# Substitutions in a nanobody against a ubiquitin-like domain-containing protein

The target was a ubiquitin-like domain-containing protein from Glomeraceae, possibly a single domain of it.

Target sequence: MANIIDFRFKVHNKSDDDIFTIKIAWQTLVKDAIPTIKEKMATRNEQVPDEIKLYVDDPRGLAKELEPDDMISKHFNIDHIEEGLILIYPQ

Starting nanobody, numbered sequentially along the chain: QVQLQESGGGLVQAGGSLRLSCAASGRTIRHRAVGWYRQAPGKEREFVATIRYKGRTDYADSVKGRFTISRDNAKNTVYLQMNSLKPEDTAVYYCAANSFTGRSGYRDESTYTYWGQGTQVTVSS

Structure prediction before any mutation:
């Protein structure tokens, strides 16, 4: 059975007050999650670009890209994901 | 970024109480775990308490039942209520806010990137 997790997202240049959540299976690949992320952005009246890239924030360095074939959960620990955040970079 | 400022420290008799405040500025902390740590002279900094953004709390065994962490998101502030203080609670107390990594546990210092300057608590016998 897939572990469905609340992942937190923010468009990178937006306020933390604009953080939103999407329920996604833990092992979902980035490329397979993109349509769901875009749909959520549309329902929130966000401008939805043709392409987006996903990053995990690292305040001590450059944000780390989650590549299309990575699991969306790549850099997270399932026991601590509640506080994690994925940044959305429109292309 | 998030700037944190602790206040409410001071000198208190054993058995007394203090309430520490951690006021945040720059950005809201309502989406972040916030922790309290303390460091006594000559000792390593140690975990005291943490509160997650959804409100779940955790405490070091040495303070359970005596200390209570809470948050007031409207004031962008986290509190540490310290009751039944003992001389061994004497330390500089630091508050710290989560870096959104989602990797480390809430007692692990690496979970927290933003740190205050600290406030001194001195408990006399």

All structures and outcomes described here were computed, and none was confirmed by experiment.

## CDR3 and CDR1

The first candidate combined G102Y and T113D in the binder's CDR3, and predicted affinity fell. Gly102 had formed a backbone hydrogen bond with the target's Asn77, while Thr113 had rested against its Pro59. The candidate could not be placed reliably, so either the added bulk or the new charge may have been responsible.

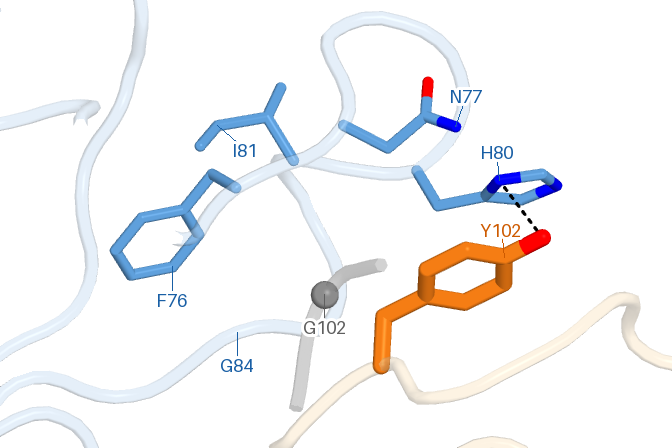
G102Y near target Asn77 and His80, with the old side chain in gray, the new one in orange and target residues in blue. Each close-up shows one of several predicted models, with close polar atoms joined by dashes; the text follows the consensus of the predictions, so the two can differ.

T28Q with G102N left predicted affinity about the same. Position 28, in CDR1, stayed at the margin of target Asp16 and Asp17. Asn102 lost the bond to Asn77 and only grazed target His80, and binder Ala33 lost its bond to target Glu83. New contacts may have compensated, including hydrogen bonds from binder His31 and Thr101 to target Arg8 and Asp57, respectively.

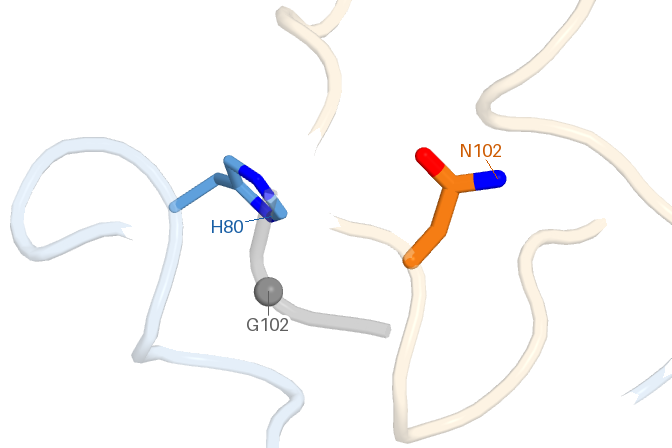
G102N beside target His80, with the old binder laid onto the new pose.

Pairing A33V with F100Y made no appreciable difference to predicted affinity. Tyr100 preserved the phenylalanine's contacts with target Arg8, Asp16 and Leu85 and added a hydrogen bond to Asp16. Val33 still lay against target Glu83, but the backbone bonds to that residue from binder positions 33 and 53 disappeared. A gain and a loss may have cancelled.

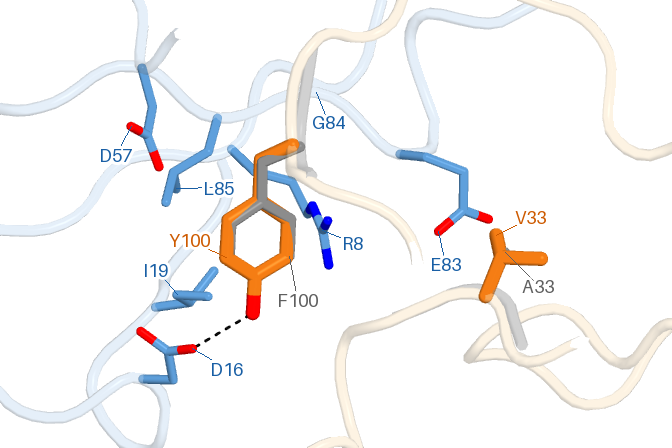
F100Y and A33V among target Arg8, Asp16, Glu83 and Leu85.

T101F together with Y106D was computed to be unfavorable. Thr101 had made only glancing contacts, whereas Tyr106 had leaned on target Glu83. No dependable pose emerged, but an aspartate could be repelled by that glutamate, and a phenylalanine might not fit at 101.

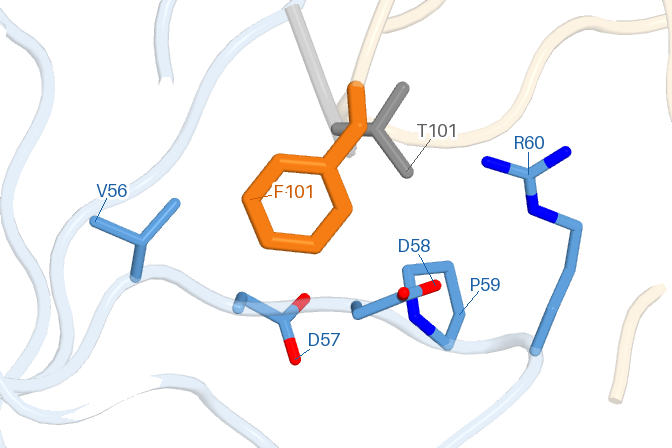
T101F beside the target stretch from Val56 to Arg60.

With A33N alone, predicted affinity was lower. Alanine had sat against target Glu83 and bonded to it through the backbone. The new arrangement was uncertain, although the bond lost earlier with valine suggests that larger side chains hinder this close approach.

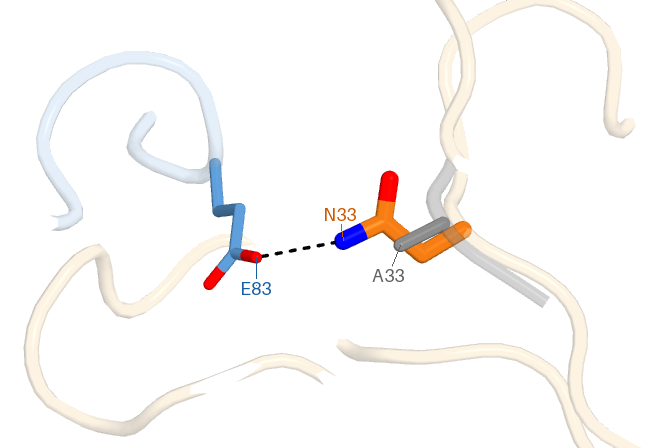
A33N next to target Glu83.

G105R gave a predicted loss. The glycine had scarcely reached target His80 and the candidate had no trustworthy pose, so the contacts do not explain the result.

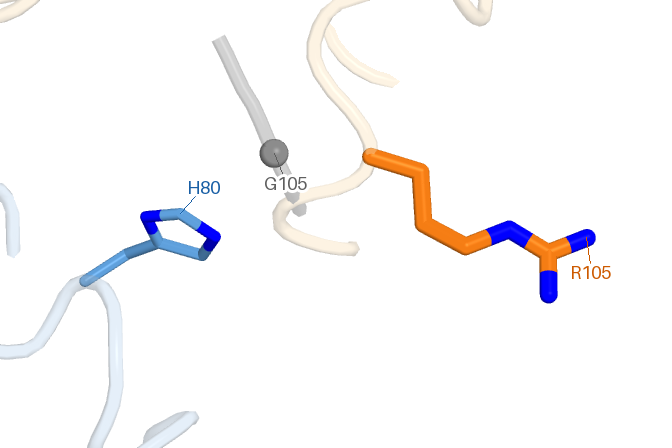
G105R next to target His80.

The candidate carrying F100Y and G105T was expected to be a weaker binder. The ring's contacts with target Arg8, Asp16 and Leu85 could no longer be modelled with confidence. Because Tyr100 had been accommodated before, suspicion falls on Thr105, whose branched side chain may restrict the loop near target His80.

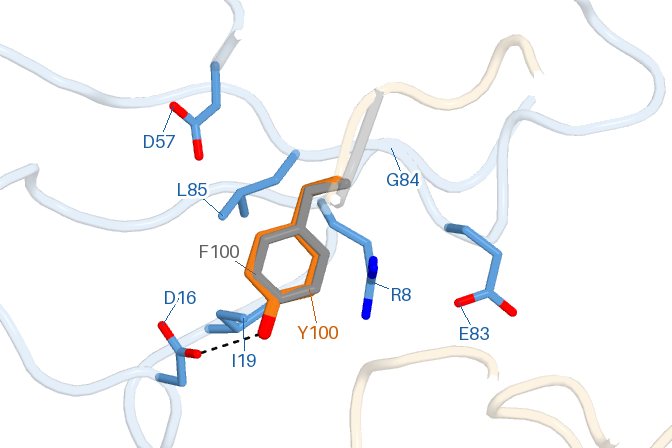
F100Y among target Arg8, Asp16 and Leu85.

Predicted affinity was essentially unchanged by Y106R. The arginine gave up the tyrosine's packing against target Glu83 and merely brushed His80, while binder Asn98 also lost its packing on Glu83. No salt bridge formed despite the nearby acidic residues, and the aromatic ring appeared dispensable.

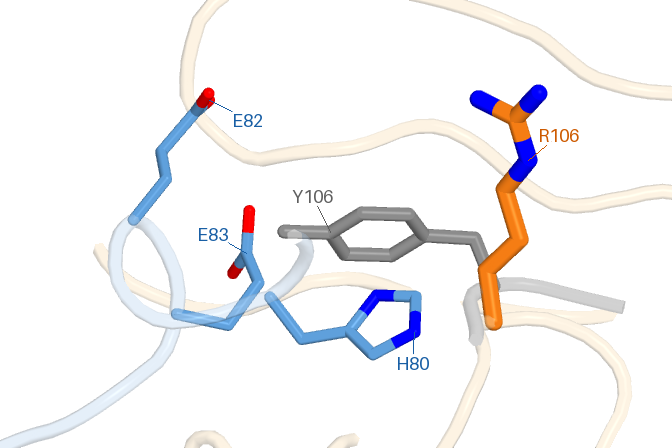
Y106R near target His80, Glu82 and Glu83.

When H31F was combined with T101I, predicted affinity fell. His31 had hydrogen-bonded to target Arg8 and the backbone of Asp16 and had lain against Ile19, while Thr101 was only loosely engaged. Phenylalanine lacks histidine's polar ring atoms, a plausible cause, but the pose was unresolved and Ile101 may have contributed. The starting nanobody remained the best design so far.

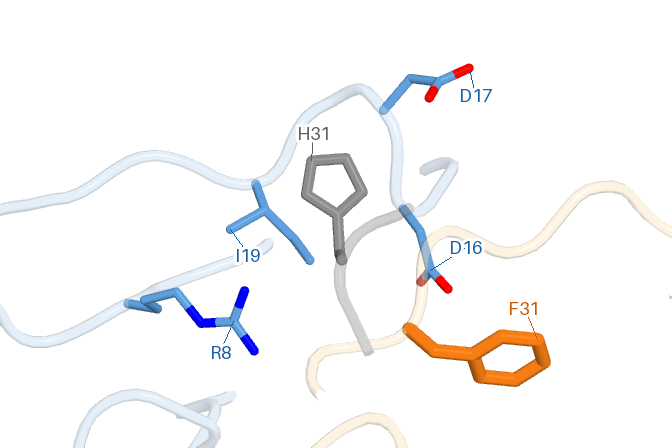
H31F near target Arg8, Asp16, Asp17 and Ile19, with the variant laid onto the earlier design's pose.

## CDR3 around position 100

F100Y with S104T produced a predicted gain and became the best design so far. Tyr100 kept the ring packing and the backbone bond to target Leu85, reached Asp57, and hydrogen-bonded to Asp16, whose carboxylate suits a hydroxyl donor. Thr104, like the serine, hardly met target His80. The contacts point to the tyrosine, although neither substitution was tested alone.

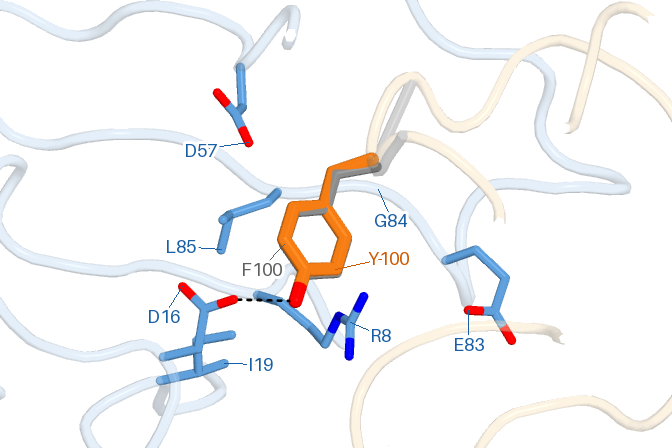
F100Y among target Arg8, Asp16, Asp57 and Leu85.

Adding N98Y and S99T to that design caused a large predicted loss. Asn98 had been at the edge of target Glu83, and Ser99 had rested on target Pro59. Both replacements are larger and might displace the neighboring Tyr100, but no reliable pose was available to show this.

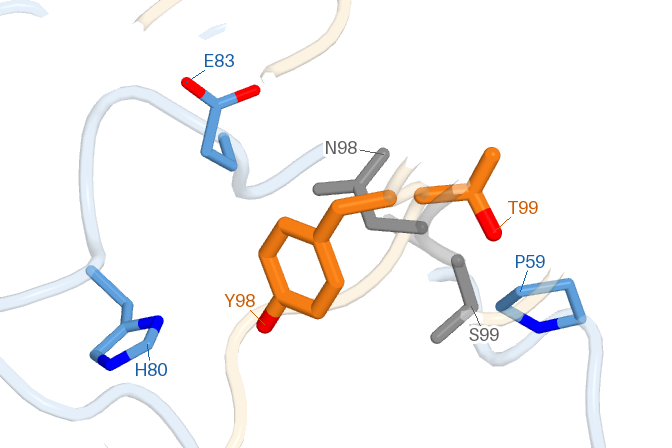
N98Y and S99T near target Pro59, His80 and Glu83.

Y100L was computed to be strongly unfavorable. Tyrosine had spanned target Arg8, Asp16, Asp57 and Leu85, whereas the leucine candidate found no convincing placement. Hydrophobicity alone seems insufficient here, since leucine offers neither a flat ring to lay against arginine nor a hydroxyl for aspartate.

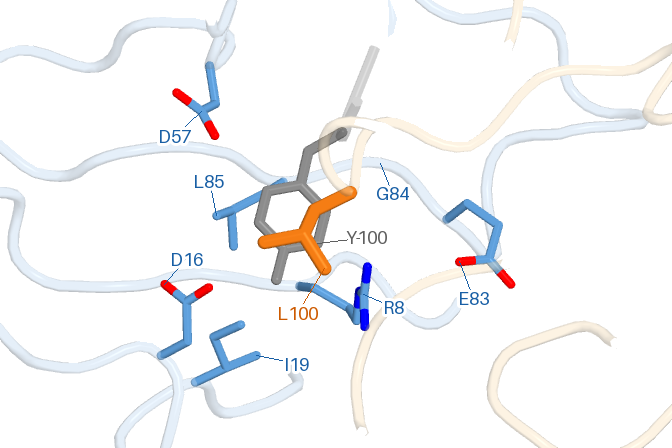
Y100L among target Arg8, Asp16 and Leu85, with the variant laid onto the earlier design's pose.

## CDR2 and CDR3 at the target's Glu82 and Glu83

With R52G in CDR2, predicted affinity rose, and the substitution was carried forward. It removed a salt bridge to target Glu82 and left a glycine in only faint contact with Glu83. Some packing by binder Tyr53, Lys54 and Tyr100 also went, but Tyr106 gained hydrogen bonds to both glutamates. The long arginine may have obstructed a better fit despite its complementary charge.

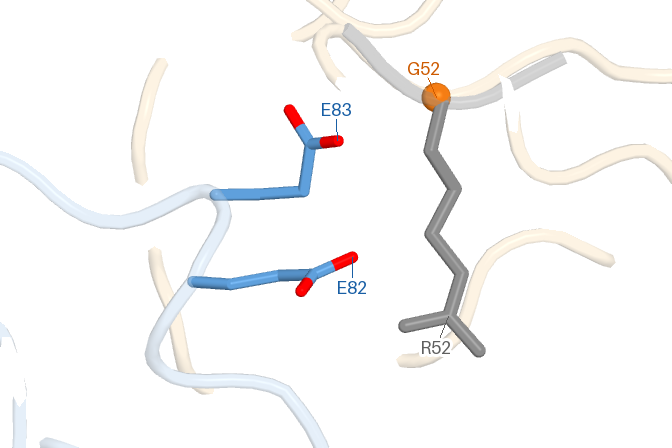
R52G beside target Glu82 and Glu83.

Predicted affinity was much lower after S99T and Y106S. Ser99 had lightly touched target Asp57 and Pro59, while Tyr106 had engaged Glu82 and Glu83 across a gap that serine probably cannot span. The pose was uncertain, and because S99T had featured in an earlier large loss, either change could be responsible.

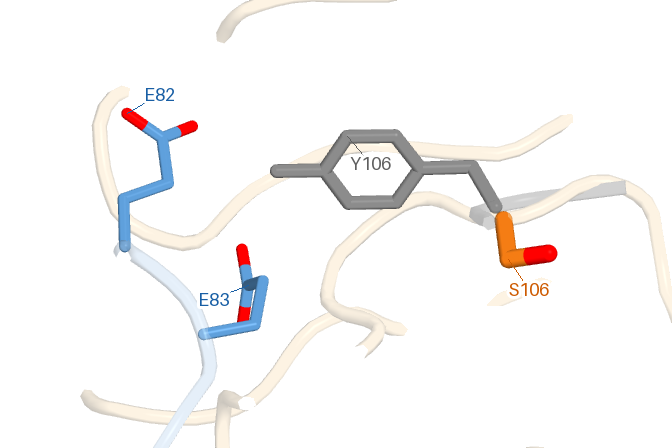
Y106S near target Glu82 and Glu83, with the variant laid onto the earlier design's pose.

G105S with Y106L was computed to be favorable, giving a new best design so far. Leu106 packed against target Glu83 without the tyrosine's hydrogen bonds, and Ser105 stayed peripheral to target His80. Binder Lys54 regained contact with Glu82, while Glu83 lost packing from Ala33 and a hydrogen bond from Asn98. These contacts do not readily explain the gain or assign it to either substitution.

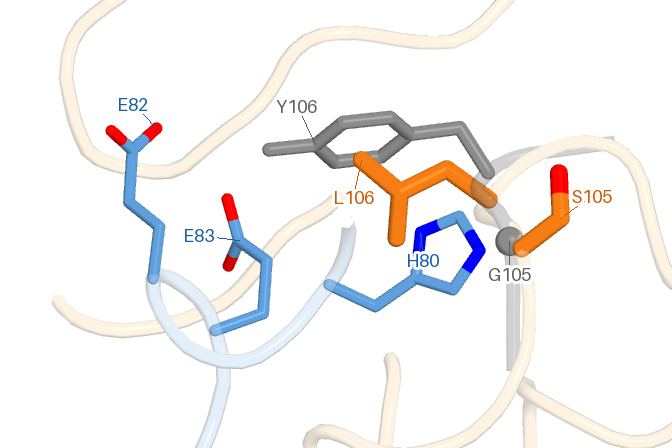
Y106L and G105S near target His80, Glu82 and Glu83.

## CDR3 at the target's Arg8 and Asp16

Y100N was expected to give a weaker binder and was not kept. Asparagine retained the backbone bond and packing with target Leu85 but lost the contacts with Arg8 and Asp16. A new salt bridge from binder Arg27 to Asp16, and contact between binder Arg103 and target Lys64, did not make up the difference. As with leucine, the missing ring and shorter reach are likely causes.

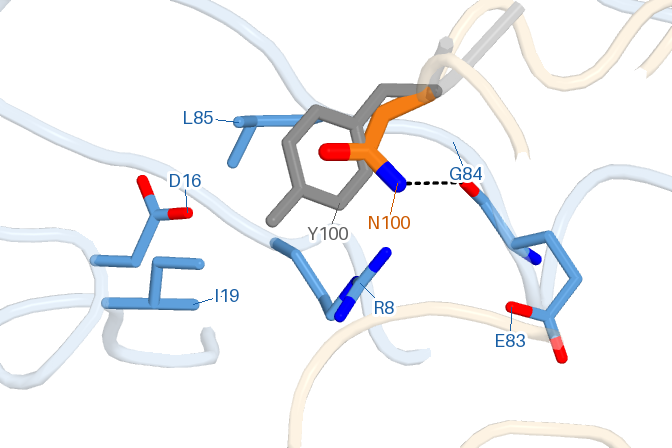
Y100N among target Arg8, Asp16 and Leu85.

## The interface as a whole

The best design overall carried R52G, F100Y, S104T, G105S and Y106L. Its predicted affinity was much higher than that of the starting nanobody, and its interface was modelled with moderate confidence.

Final sequence: QVQLQESGGGLVQAGGSLRLSCAASGRTIRHRAVGWYRQAPGKEREFVATIGYKGRTDYADSVKGRFTISRDNAKNTVYLQMNSLKPEDTAVYYCAANSYTGRTSLRDESTYTYWGQGTQVTVSS

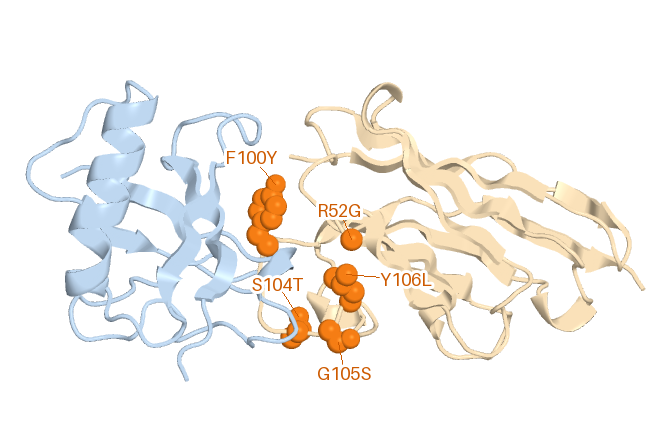
The final complex, with the target in pale blue, the binder in pale orange and side chains that differ from the start as orange spheres.

The predictions favor an aromatic residue at binder position 100, probably best a tyrosine, lying against target Arg8, Asp16 and Leu85. In CDR1, the modelled interface rests on the hydrogen bonds of His31 and on salt bridges from Arg30 and Arg32 to target Asp17 and Asp16, respectively, although those arginines were never varied. Target Glu82 and Glu83 are met by the backbones of Ala33 and Tyr53, by packing from Tyr53, Lys54 and Leu106, and by a salt bridge from Arg56. Here the predictions favor glycine over arginine at 52, alanine at 33, and a sizeable uncharged side chain at 106.

Small residues appear safest at several CDR3 positions: serine at 99 against target Pro59, glycine at 102 for the backbone bond to target Asn77, and glycine or serine at 105. The predictions argue most directly against losing the ring at 100, asparagine at 33 and arginine at 105. With less certainty, because they were tried only in pairs, they also discourage phenylalanine at 31, added bulk at 98, 99 or 101, tyrosine at 102, threonine at 105, serine at 106, and aspartate at 106 or 113.